Shaping an antibody against a cupin domain protein

A lone tryptophan sits on a strand of our binding site, among hydrophobic side chains, histidines and glutamates. It belongs to a cupin domain-containing protein from Streptosporangiaceae, and our binder is an antibody Fv. Every structure and outcome here is computed, from predicted interfaces, rather than measured.

The target: EVVTFRHPGGGSARLLVGTDAPAILELWDWRLGPGEHHDGDAHPAGTREMLTVLEGQLTLSVYGRSHVVGPGEAVVFSADRPHRYANEHDEPLRFVMVVTEPPAPPDVLAENPHMTDE

The starting design: VH: QVHLVQSGSELKKPGASVKVSCKASGYTFTKQILKWVRQAPGQGLEWMGWIKVKNRVMAYAQGFTGRFVFSLDTSVDTAFLEISSLKTEDTGIYYCATTETDDEGSFDYWFEKNAVWGRGTLVTVSS VL: QSVLTQPPSASGTPGQSVNISCSGSSSRIGYLYLYWYQQLPGTAPKLLIYRNNKRPSGVPDRFSGSKSDTSASLAISGLRSEDEADYYCATLRHITYIVLFGGGTKLTVL

HC and LC mark the antibody's heavy and light chains, each numbered sequentially; unprefixed residues are the target's. At the start, HC M58 and HC Y60 pair their backbones with R6 and T4, LC Y31 lies against the loop around D20, and LC I95 and LC T96 touch that tryptophan, W28. Each variant is made from, and compared with, the best design so far: the incumbent.

We begin with HC V57F and HC M58A, which together score far below the incumbent. In CDR-H2, the valine rests against H7 and the methionine's backbone bonds to R6. The variant cannot be placed reliably. Phenylalanine may crowd the paired strands, but we cannot separate the changes.

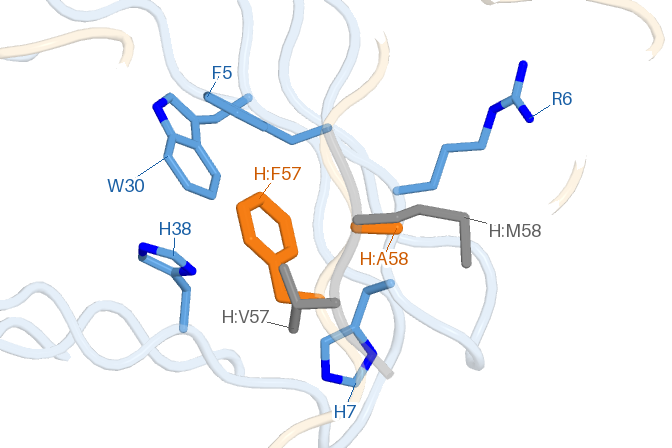
HC V57F and HC M58A near F5, R6 and H7, with old side chains gray, new ones orange and target residues blue. Each close-up shows one of several predicted models, with close polar atoms joined by dashes; the description keeps to bonds found in a majority of the models.

With LC I95R, predicted affinity rises. In CDR-L3, isoleucine nestles against W28, H43, V99 and E101. Arginine keeps V99, forms a salt bridge with E26 and hydrogen bonds to H43. The pose shifts, and CDR-H3 loses contacts with P44 and D41. A long side chain with a positive tip plausibly suits a patch that is both greasy and acidic. We carry this change forward.

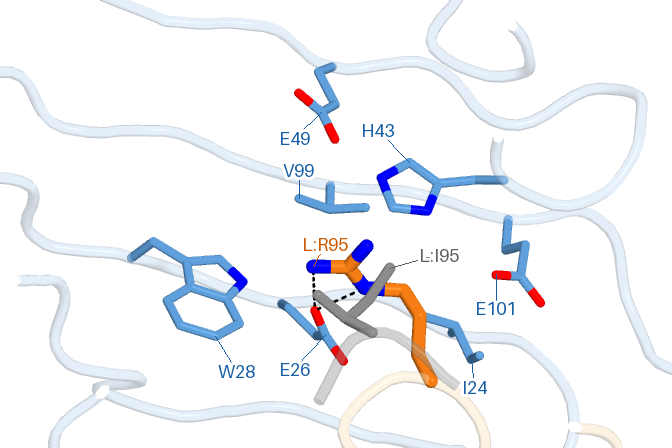
LC I95R among E26, W28, H43, V99 and E101.

LC L92Q with LC R93I has a large negative predicted effect. In the incumbent, the leucine only grazes D20, while the arginine lies against it and hydrogen bonds to the G18 backbone. No dependable pose emerges for the variant, so losing a positive charge beside D20 is only a possible explanation.

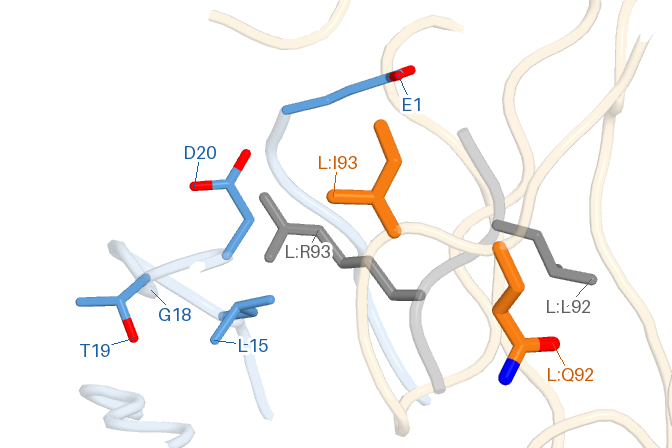
LC L92Q and LC R93I near G18, T19 and D20.

HC M58A alone scores below the incumbent. Its backbone bond with R6 survives, as we would expect, but the pose moves. LC R28 and LC R93 gain salt bridges, while HC W47 leaves V3 and LC Y31 loses its backbone pairing with D20. The local contact does not explain the decline.

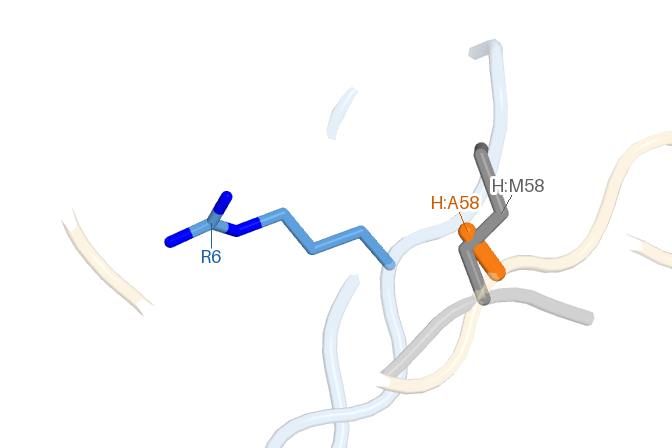
HC M58A beside R6.

Combine HC K52R, HC R56E, LC R28G and LC H94L, and predicted affinity falls. HC R52 gains a salt bridge with D41, HC E56 still meets P8, and LC G28 loses a faint contact with E1. LC L94 touches P44, giving up the histidine's contact with I24 and its hydrogen bonds to D20 and E101. Less positive charge near an acidic surface may matter, though no change is isolated.

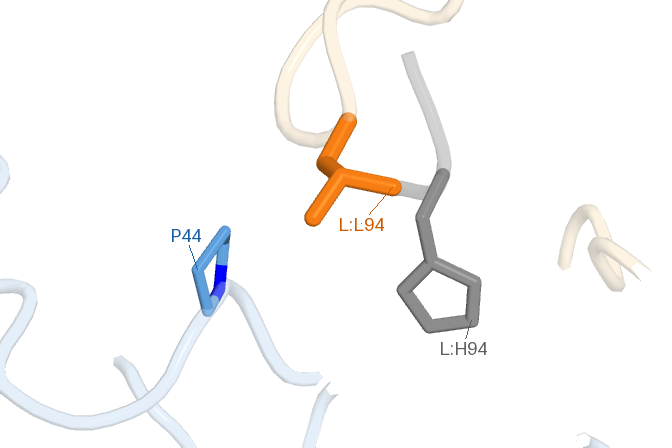
LC H94L near P44, with the old binder laid onto the new pose.

The pair HC V57I and LC H94R is expected to enhance affinity. Isoleucine keeps the valine's contact with H7. Arginine still touches I24, reaches A104 and turns the histidine's hydrogen bond with E101 into a salt bridge. That charge pairing is an attractive explanation, although the larger isoleucine may contribute. Both changes join the incumbent.

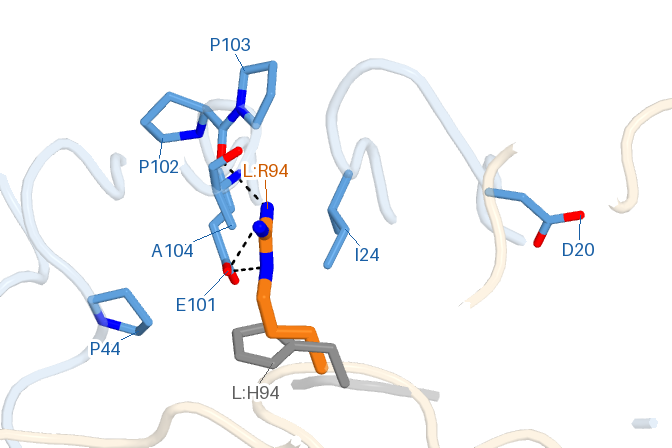
LC H94R with D20, I24, E101 and A104.

For HC K54R, HC N55T, HC R56A and HC Y109D together, the predicted effect is negative. Locally little happens: faint contacts with D41 fade, HC A56 still meets P8, and HC position 109 stays unengaged. As the pose shifts, however, LC R94 loses I24 and its salt bridge with E101, so the cost may be indirect.

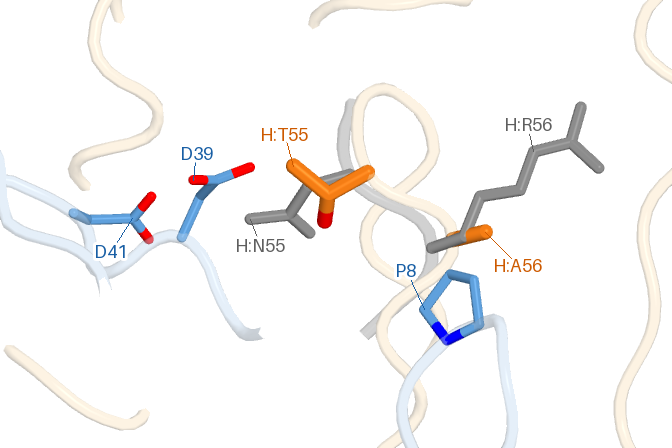
HC R56A and HC N55T near P8, D39 and D41.

LC G30L leaves predicted affinity about the same. This CDR-L1 glycine has no lasting contact, and leucine merely brushes A21, apparently burying too little to matter. We keep the incumbent.

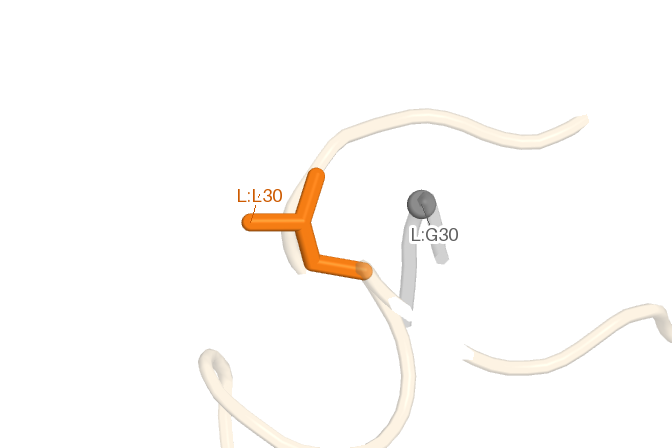
LC G30L, with the old binder laid onto the new pose and no target residue close enough to draw.

A variant carrying HC I57M, HC F111V, LC R95I and LC T96G scores far below the incumbent. HC F111 has no stable contact to lose, but HC I57 touches H7, LC R95 pairs with E26, and LC T96 sits against F5 and W28. The variant has no trustworthy pose. Stripping those CDR-L3 side chains is a plausible cause, but unproven.

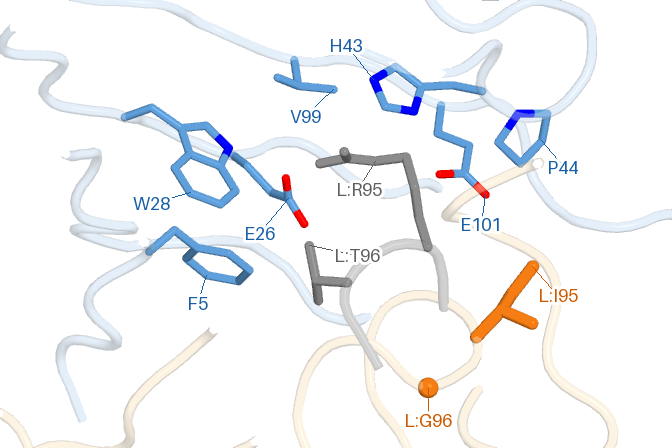
LC R95I and LC T96G near F5, E26 and W28, with the variant laid onto the earlier pose.

Now take HC M58A, LC R28I, LC G30L and LC Y33K: the predicted effect is positive. HC A58 keeps the backbone bond with R6. The three CDR-L1 positions, previously unengaged, reach the target in a shifted pose. LC I28 skims D20, LC L30 rests on P106 and pairs its backbone with D107, and LC K33 forms a salt bridge with D107. Alone on earlier incumbents, the alanine scores lower and the leucine is neutral, so the gain seems to need the other changes or the combination. All four go forward.

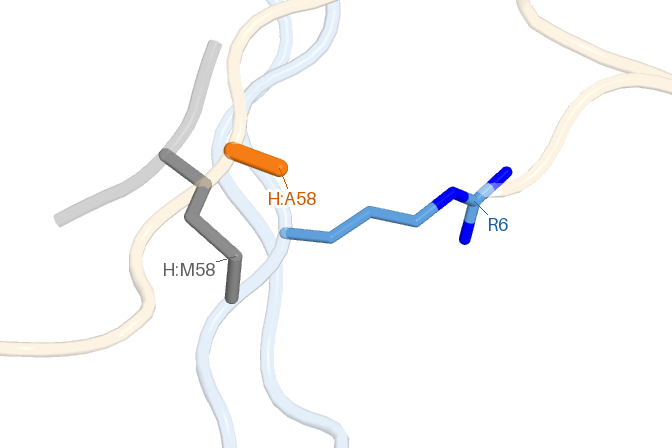
HC M58A next to R6.

Predicted affinity falls with HC F111L, LC L32F, LC R51Y and LC Y97F. Of these positions, only LC 32 reaches the target, where phenylalanine keeps a glancing contact with D20 but loses D107. The pose moves, and LC R95 stops packing against E26 while LC T96 leaves V3. Perhaps the changed residues help position the contacting loops.

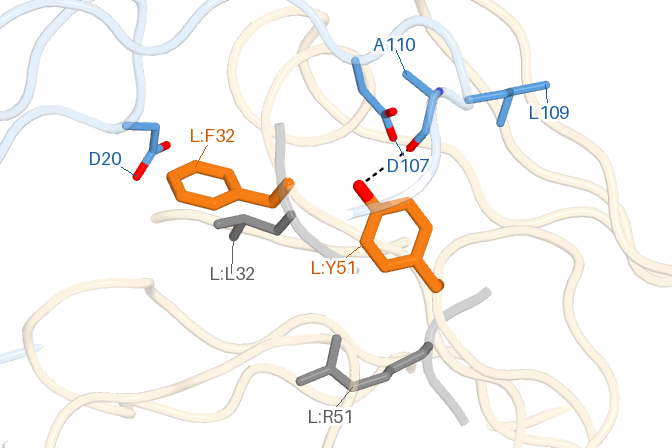
LC L32F and LC R51Y with D20, D107, L109 and A110.

Together, HC A58V, LC L30V, LC L32I and LC Y97R are expected to reduce affinity. The backbone bond with R6 persists, LC I32 loses the leucine's faint contacts, and LC position 97 remains unengaged. LC V30 loses P106 and D107, and in the shifted pose LC K33 loses its salt bridge. Releasing this target loop probably outweighs the new contacts elsewhere.

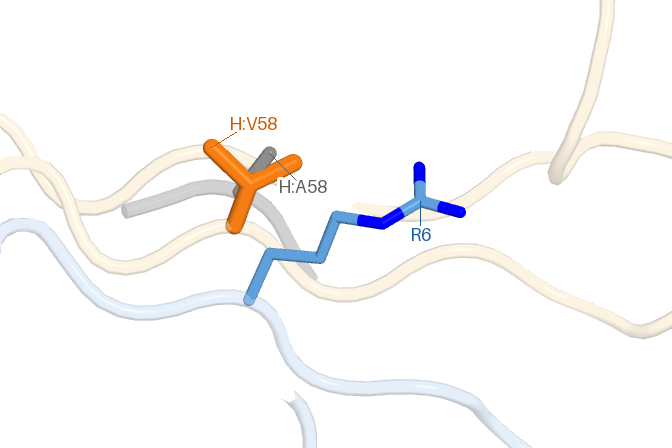
HC A58V beside R6.

On its own, HC R56D scores below the incumbent. Aspartate touches P8 just as arginine does, while HC Q62 stops packing against E1. These contacts explain little, though a negative charge may be unwelcome with D39 and D41 in the neighbourhood.

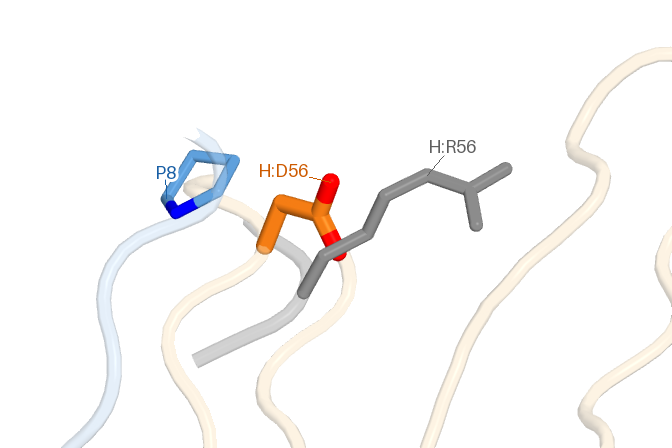
HC R56D beside P8.

Pairing HC R56D with HC S106E gives a negative predicted effect. The aspartate now only grazes R6 and P8, and HC position 106 has no stable contact either way. With the pose shifted, packing on E1, E26 and V3 is lost. Added acid on the binder again seems a poor match for this target.

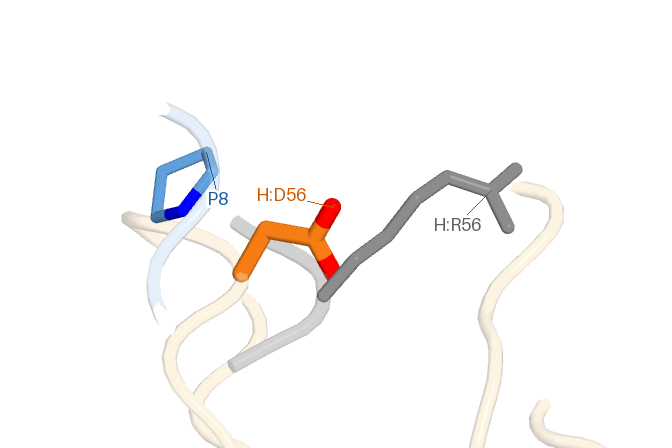
HC R56D and the target's P8.

HC Y109D by itself scores about level with the incumbent, which stays. Neither side chain holds a contact from this CDR-H3 position, so an added acid appears tolerable here.

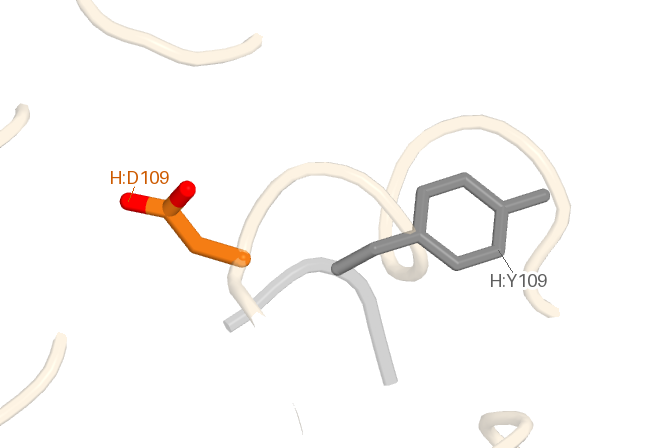
HC Y109D, with no target residue near enough to draw.

When HC R56D comes with HC N114R, predicted affinity falls. The P8 contact remains, and neither asparagine nor arginine engages the target from HC position 114. The contacts offer no explanation, but a positive charge added elsewhere does not appear to make up for the aspartate.

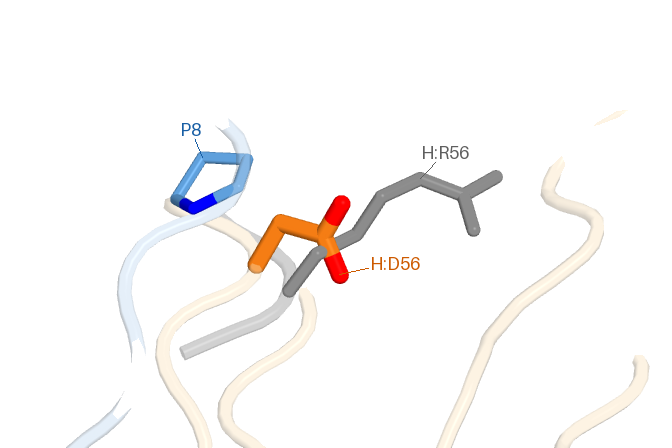
HC R56D shown with P8.

The best design overall carries HC V57I, HC M58A, LC R28I, LC G30L, LC Y33K, LC H94R and LC I95R. It scores far above the start, and its interface is predicted with confidence.

Its sequence: VH: QVHLVQSGSELKKPGASVKVSCKASGYTFTKQILKWVRQAPGQGLEWMGWIKVKNRIAAYAQGFTGRFVFSLDTSVDTAFLEISSLKTEDTGIYYCATTETDDEGSFDYWFEKNAVWGRGTLVTVSS VL: QSVLTQPPSASGTPGQSVNISCSGSSSIILYLKLYWYQQLPGTAPKLLIYRNNKRPSGVPDRFSGSKSDTSASLAISGLRSEDEADYYCATLRRRTYIVLFGGGTKLTVL

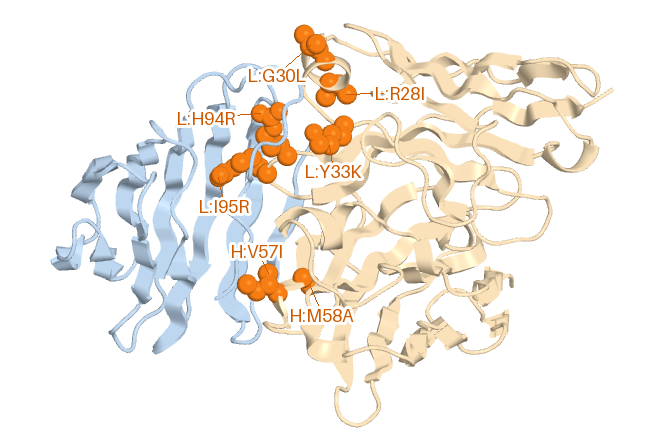
The whole final complex, with the target pale blue, the binder pale orange and side chains that differ from the start as orange spheres.

So what does this target want? Along its first strand, the predictions favor backbone pairing, from HC A58, HC Y60 and HC Q62 to R6, T4 and V2. Packing completes that patch: HC W50, HC A59 and LC T96 against F5, and a modest branched side chain at HC position 57 against H7.

From the light chain, they favor long positive side chains facing acids. The clearest case is LC R95, which ends up paired with E26 and E101. LC R93 meets D20, while LC K33 and LC K67 meet D107. LC R94 is less certain, since it arrives with another change and is not among the final contacts. The proline-rich loops take hydrophobic and aromatic partners, LC L30 and LC Y31.

The predictions argue against aspartate in place of HC R56, and against combinations that strip the CDR-L3 arginines or put phenylalanine or methionine at HC position 57. They also favor judging a change in context, because one that scores lower alone can still belong to a higher-scoring combination.